Engineer: The target is an LppP/LprE family lipoprotein from Rothia kristinae, possibly a single domain of it. The site spans several strands and nearby loops.

Target sequence: MTAQQALESALPQVPQFDDGERWAWDASTADTGGFSDCAQLSWITVGIQGATGSSPYQILLFHRGEFIGPATERAYGFAPRVQRIDDAAIQVTYRWAGRGETTAGASRTAVSVFRWNELRGAADRAGELPPT

Starting nanobody: QVQLVETGGGLVQPGGSLRLSCTASGFDFDPGFATWYRQAPGKQRELVAVIFSDGSLKNYTDSVRGRFTISRDNTKNMVYLQMNSLKPEDTAVYYCNVEDSDSWGQGTQVTVSS

Structure prediction before any mutation:
């Protein structure tokens, strides 16, 4: 299974952005470099059409090429940094703008670790998420 | 409901070591993962380390990698953080959690200064 096939299969299953309006996830924004149909956990990062700096991004998670859901129930602004830890786990660094910070000056971070949990058939998340 | 008690903090010189302990109690002490966080004054709480249930995966924030070690002892309901080569930047209140529950302990203060 290619990263493009996985993305196309997953996108219809991703909830719209939570402001009450339907957002069009834009496949052309996707970063598929983290995808692997062999890894216990892999990912694709996707944004929306017409994105600005604080526009929502979502991380799509895969187990051996099969979509297992978005990393988080809601999407967060700013492109996240995703780093592979091992075959089954990734570290995600989210950014957010604290009080008094501009979009360009957003300096606050939240770090989460996601790990494939074979018993649950899902990813576990440890760590922080941006404030809502 | 999970209850968390952190101990082992203190004042230490740069380059020193401390071992933090976390006692977690509740119905079922076999959490899928356990974490250590820290919070310095005026800063947001940040992830320091995580350990997953079989102990096979551990992860650390970059600033502590190679210096801190998380471990757990499920027979004693304990999670540990061994902190070596301590730096002033490590000064914070340290908190543990299990499966990122909504319950938090009081934390344990770590102060690194000469």
């Amino acid at each position: 299974m290619t990263a493009q096939q996985a993305l196309e299969s997953a996108l219809p299953q991703v909830p719209q952005f939570d402001d009450g309006e339907r957002w069009a996830w834009d496949a052309s924004t996707a970063d598929t470099g983290g995808f692997s149909d062999c890894a216990q956990l892999s990912w694709i990062t996707v944004g929306i059409q017409g994105a600005t700096g604080s526009s929502p991004y979502q991380i799509l998670l895969f187990h051996r090429g099969e979509f297992i859901g978005p990393a988080t129930e809601r999407a967060y602004g700013f492109a996240p940094r995703v780093q592979r830890i091992d075959d089954a786990a990734i570290q995600v660094t989210y950014r957010w703008a604290g009080r008094g910070e501009t979009t360009a000056g957003a300096s606050r971070t939240a770090v989460s670790v996601f790990r494939w949990n074979e018993l649950r058939g899902a990813a576990d998340r440890a760590g922080e998420l941006p404030p809502t | 409901q999970v209850q968390l008690v952190e101990t082992g903090g203190g004042l230490v010189q740069p380059g020193g070591s401390l071992r933090l302990s976390c006692t977690a109690s509740g119905f079922d002490f076999d959490p899928g993962f356990a974490t250590w966080y820290r919070q310095a004054p005026g800063k947001q709480r940040e992830l320091v380390a995580v350990i997953f249930s079989d102990g096979s995966l551990k992860n650390y924030t970059d600033s502590v990698r190679g210096r801190f070690t998380i471990s757990r002892d499920n027979t004693k309901n304990m999670v540990y953080l061994q902190m070596n080569s301590l730096k002033p930047e490590d000064t914070a209140v340290y908190y543990c959690n299990v499966e990122d529950s909504d319950s938090w302990g009081q934390g344990t203060q770590v102060t690194v200064s000469s």

Analyst: All structures and outcomes here are computed from models of the interface, not measured. Numbering runs sequentially along each chain, not by an antibody scheme, and every substitution is in the nanobody.

Engineer: What comes of methionine in place of Phe33, glutamine in place of Thr35 and phenylalanine in place of Asp100?

Analyst: Predicted affinity falls sharply against the starting design, our reference. There, Phe33 in CDR1 rests on target Asp124 and Ala126, and Asp100 in CDR3 hydrogen-bonds to the target's Gly127 backbone. The variant cannot be placed reliably, so the cause is unclear.

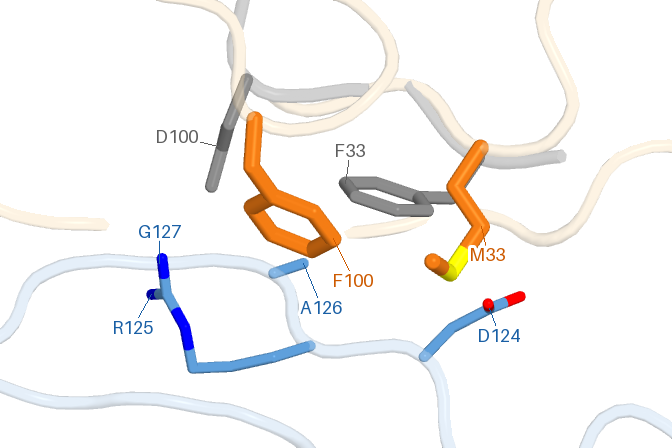
Phenylalanine in place of Asp100 and methionine in place of Phe33, overlaid on the earlier pose (old side chains gray, new orange), with target Asp124 to Gly127 in blue. Only one of the repeated predictions is pictured each time, with dashes for its possible hydrogen bonds; the discussion ignores those that don't recur across predictions.

Engineer: And aspartate in place of Gly55, with glutamate in place of Asp102?

Analyst: A predicted gain, and both enter the reference. Neither position, in CDR2 and CDR3 respectively, touches the target consistently before or after, so contacts don't explain it.

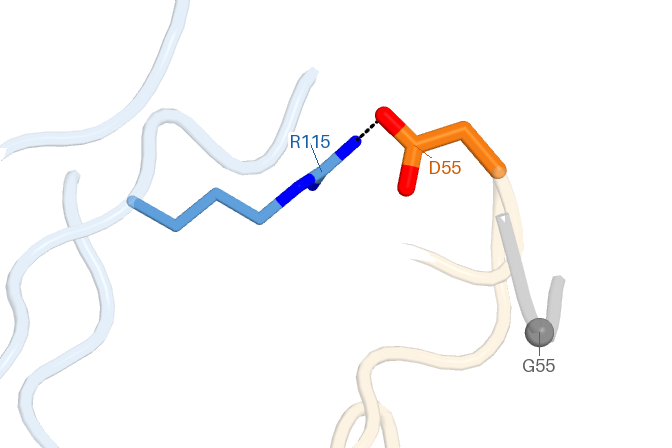
Aspartate in place of Gly55 near target Arg115, with the old binder overlaid on the new pose.

Engineer: Lysine in place of Asp54, tryptophan in place of Asp55 and valine in place of Asp100?

Analyst: A large predicted loss, with no dependable pose. Asp54 forms a salt bridge with target Arg115, which lysine would plausibly repel, though the other substitutions may contribute.

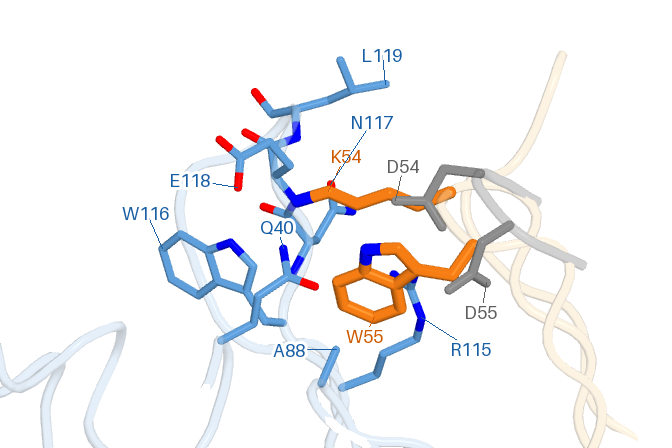
Lysine in place of Asp54 and tryptophan in place of Asp55, overlaid near target Arg115 and Asn117.

Engineer: What about arginine in place of Thr35 and phenylalanine in place of Leu57?

Analyst: Predicted affinity falls steeply, and the placement is uncertain. Thr35 only grazes target Ala126, while Leu57 in CDR2 lies against target Arg115. Arginine may be too long, but this round cannot separate the two.

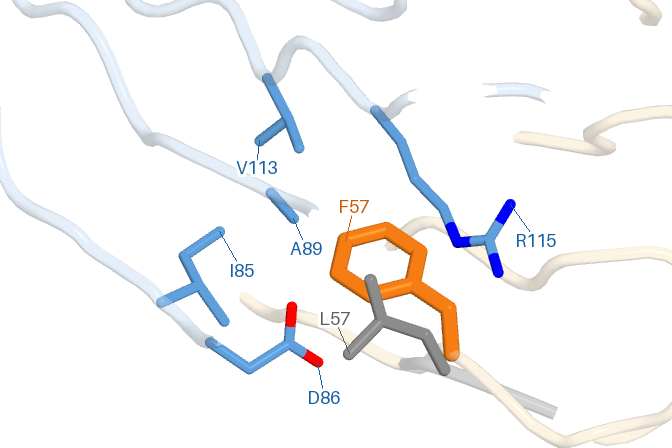
Phenylalanine in place of Leu57, overlaid near target Ile85, Ala89 and Arg115.

Engineer: Valine in place of Leu57 and tyrosine in place of Asn59?

Analyst: Predicted affinity is about level, so the reference stays. Valine keeps the contact with target Arg115. Tyrosine still meets target Val113, but trades a hydrogen bond to target Gln91 for packing and loses target Ile85. Binder Val50 also leaves target Val113.

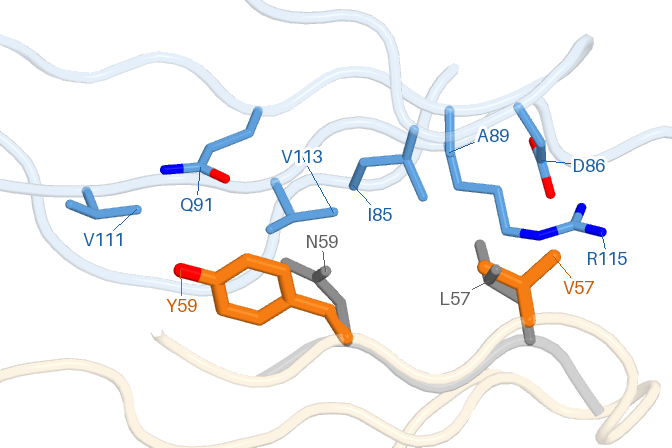
Tyrosine in place of Asn59 and valine in place of Leu57, beside target Gln91, Val113 and Arg115.

Engineer: How about valine in place of Phe52 and glutamate in place of Asp55?

Analyst: The predicted loss is large, and no clear pose emerges. Phe52 in CDR2 covers target Val113 and Arg115, a span valine is probably too short for.

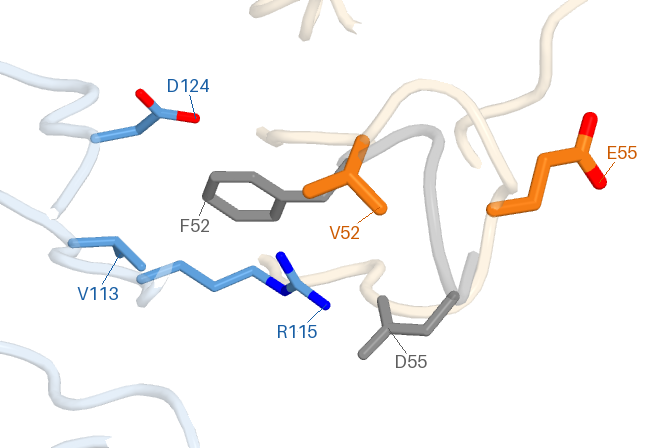
Valine in place of Phe52 and glutamate in place of Asp55, overlaid near target Val113 and Arg115.

Engineer: Leucine in place of Phe52 and tyrosine in place of Asp100?

Analyst: Predicted affinity falls a long way, without a trustworthy pose. The ring on target Val113 and Arg115 goes, as does the aspartate bonded to target Gly127. Either could matter.

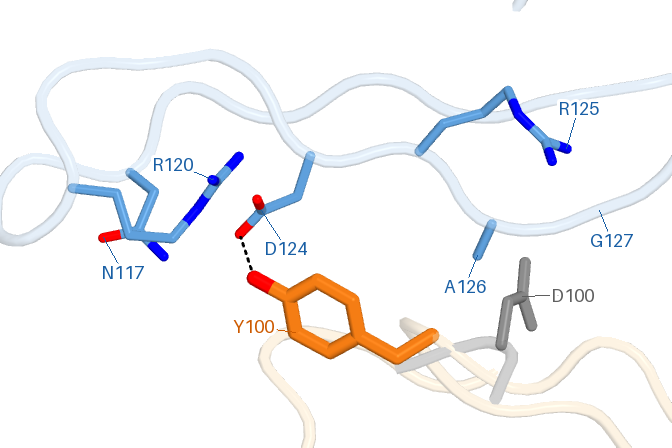
Tyrosine in place of Asp100, near target Arg125 and Gly127.

Engineer: And isoleucine in place of Val50, with leucine in place of Asp55?

Analyst: A heavy predicted loss, with the placement unresolved. Val50 in CDR2 sits against target Val113 and Ala126, where extra bulk may not fit, though removing Asp55 could also cost.

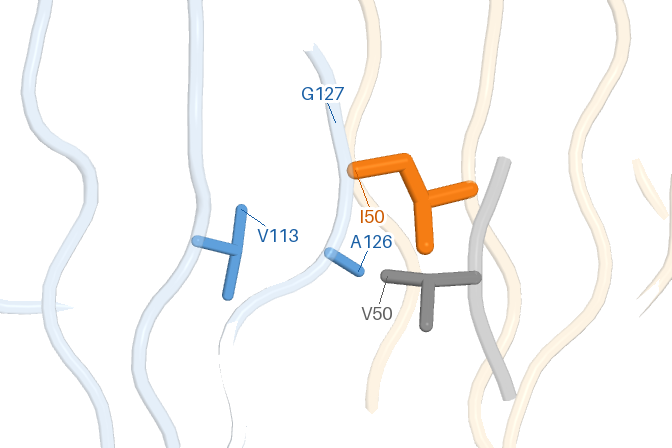
Isoleucine in place of Val50, near target Val113 and Ala126.

Engineer: Aspartate in place of Thr35 and isoleucine in place of Leu57?

Analyst: Predicted affinity falls sharply, leaving no reliable pose. A charge may be unwelcome beside the target's nonpolar Ala126, or isoleucine may fit target Arg115 less well.

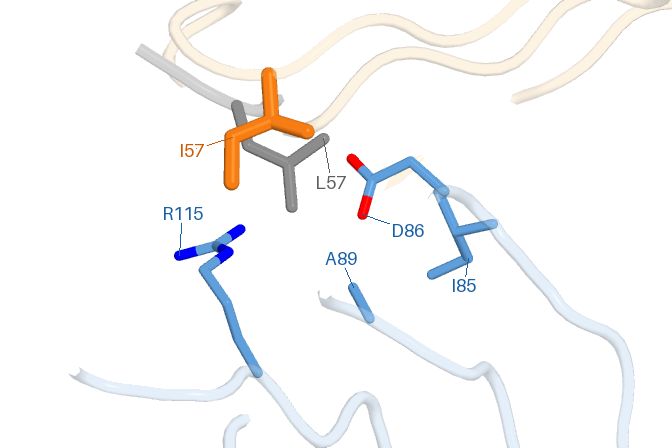
Isoleucine in place of Leu57, near target Ala89 and Arg115.

Engineer: What of valine in place of Phe52 and glycine in place of Asp55?

Analyst: Another large predicted loss and uncertain pose. The starting design docks with Gly55, so suspicion falls mainly on removing the ring from target Val113 and Arg115.

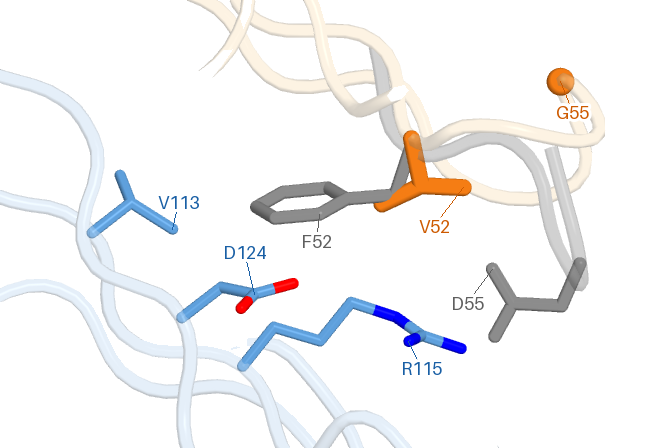
Valine in place of Phe52 and glycine in place of Asp55, overlaid near target Val113 and Arg115.

Engineer: Alanine in place of Thr35, phenylalanine in place of Leu57 and asparagine in place of Glu99?

Analyst: Predicted affinity rises, and all three join the reference. Where leucine meets only target Arg115, the broader ring adds target Ile85, Asp86 and Ala89. Ala35 still just brushes target Ala126, and position 99 has no lasting contact either way. Phe57's earlier loss therefore probably reflects the accompanying Arg35.

Elsewhere, binder Asp100 exchanges its bond to target Gly127 for a salt bridge with target Arg125. Binder Pro31 and Arg45 reach target Leu119 and Glu128 respectively, while binder Asn59 loses its packing against target Val113.

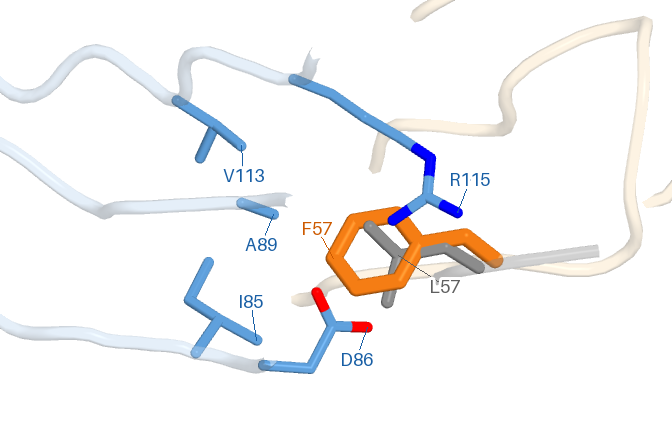
Phenylalanine in place of Leu57, beside target Ile85, Asp86, Ala89 and Arg115.

Engineer: And arginine in place of Pro31, with serine in place of Phe33?

Analyst: That brings a predicted gain and becomes the reference. Pro31's contact with target Leu119 gives way to a hydrogen bond from Arg31's backbone to target Asn117. Ser33 bonds to the target's Arg125 backbone, replacing ring packing across target Asp124 to Ala126. This edge seems to suit polar partners, though neither substitution is tested alone.

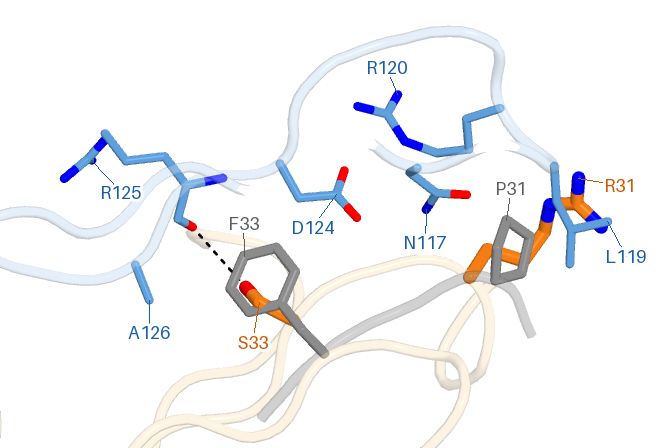
Serine in place of Phe33 and arginine in place of Pro31, beside target Asn117 and Arg125.

Engineer: Arginine in place of Val50, and leucine in place of both Phe52 and Phe57?

Analyst: Predicted affinity falls steeply, with no convincing pose. Both rings flanking target Arg115 disappear, and a long charged chain replaces valine at target Ala126. Lost packing and crowding are both plausible.

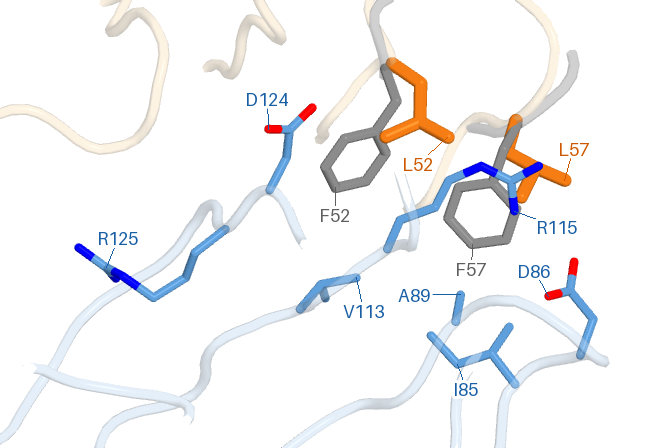
Leucine in place of Phe52 and Phe57, overlaid near target Ile85, Val113 and Arg115.

Engineer: How about glycine in place of Arg31, tryptophan in place of Phe52 and threonine in place of Ser53?

Analyst: A predicted loss. Tryptophan adds target Arg125, and threonine bonds to target Asn117 and touches target Leu119. But glycine lacks Arg31's hydrogen bond, binder Arg45 loses its packing and salt bridge with target Glu128, and Phe57 leaves target Ile85. Those losses apparently outweigh the additions.

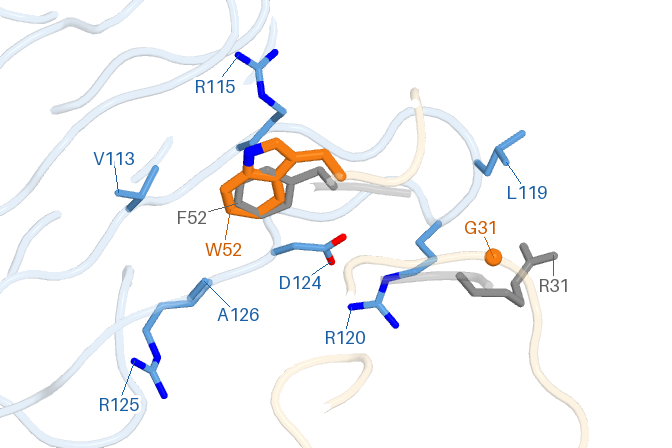
Tryptophan in place of Phe52 and glycine in place of Arg31, beside target Arg115, Arg120 and Arg125.

Engineer: Serine in place of Gly32 and tyrosine in place of Val50?

Analyst: The predicted loss is large and the pose doubtful. Gly32 lightly touches target Asn117 and Asp124, and Val50 rests on target Ala126. Enlarging either may crowd the interface.

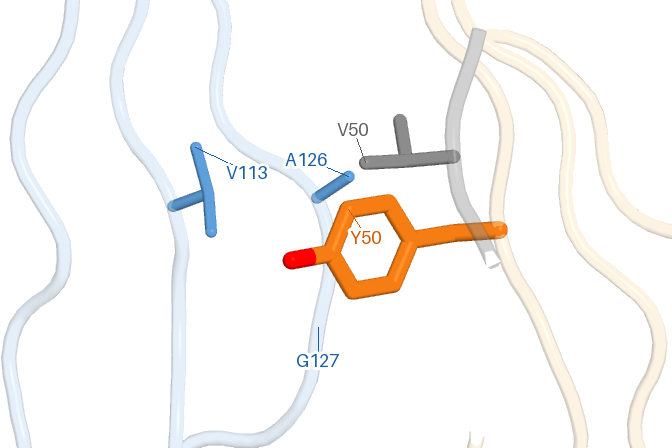
Tyrosine in place of Val50, near target Val113 and Ala126.

Engineer: And isoleucine in place of Phe57, with serine in place of Asn59?

Analyst: Predicted affinity falls markedly, with no settled placement. Asn59 only skims the target in the reference, so losing the ring across target Ile85, Asp86, Ala89 and Arg115 seems the likelier cause.

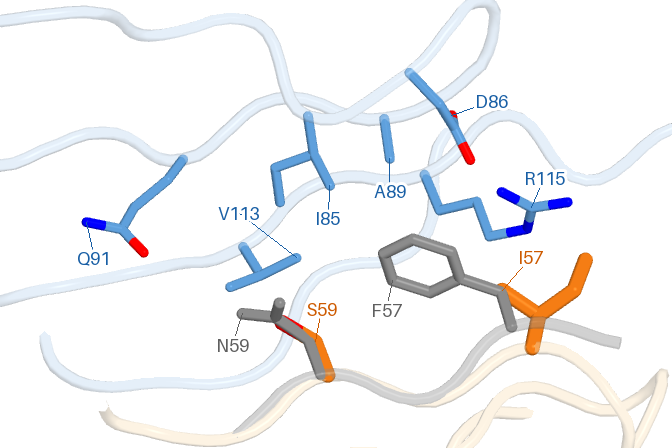
Isoleucine in place of Phe57 and serine in place of Asn59, overlaid near target Ile85, Gln91 and Arg115.

Engineer: Which design comes out best?

Analyst: The one from round twelve, carrying Arg31, Ser33, Ala35, Asp55, Phe57, Asn99 and Glu102. It shows a large predicted gain over the start and a confidently modelled interface.

Final sequence: QVQLVETGGGLVQPGGSLRLSCTASGFDFDRGSAAWYRQAPGKQRELVAVIFSDDSFKNYTDSVRGRFTISRDNTKNMVYLQMNSLKPEDTAVYYCNVNDSESWGQGTQVTVSS

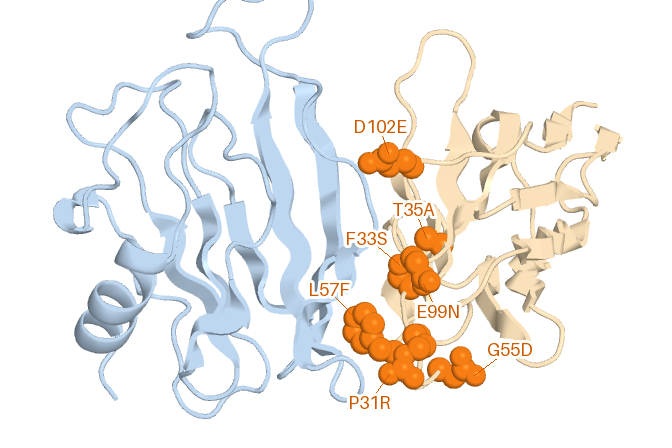
The final complex, with the target pale blue, the binder pale orange and side chains differing from the start as orange spheres.

Engineer: So what does this target want from a binder?

Analyst: The predictions favor phenylalanines at binder positions 52 and 57 around target Arg115, compact Val50 against target Ala126, and a small uncharged residue at 35. In CDR1 they favor hydrogen bonds, from Arg31's backbone to target Asn117 and from Ser33 to the target's Arg125 backbone. Binder Asp100 and Arg45 supply opposite charges for target Arg125 and Glu128. In the framework, Tyr37 and Leu47 meet the target around Gly127, and Gln44 bonds to the target's Thr109 backbone.

They disfavor aliphatic replacements for Phe52, bulk at 50, long or charged side chains at 35, and hydrophobic or aromatic replacements for Asp100. Since every round combines substitutions, each preference remains an inference.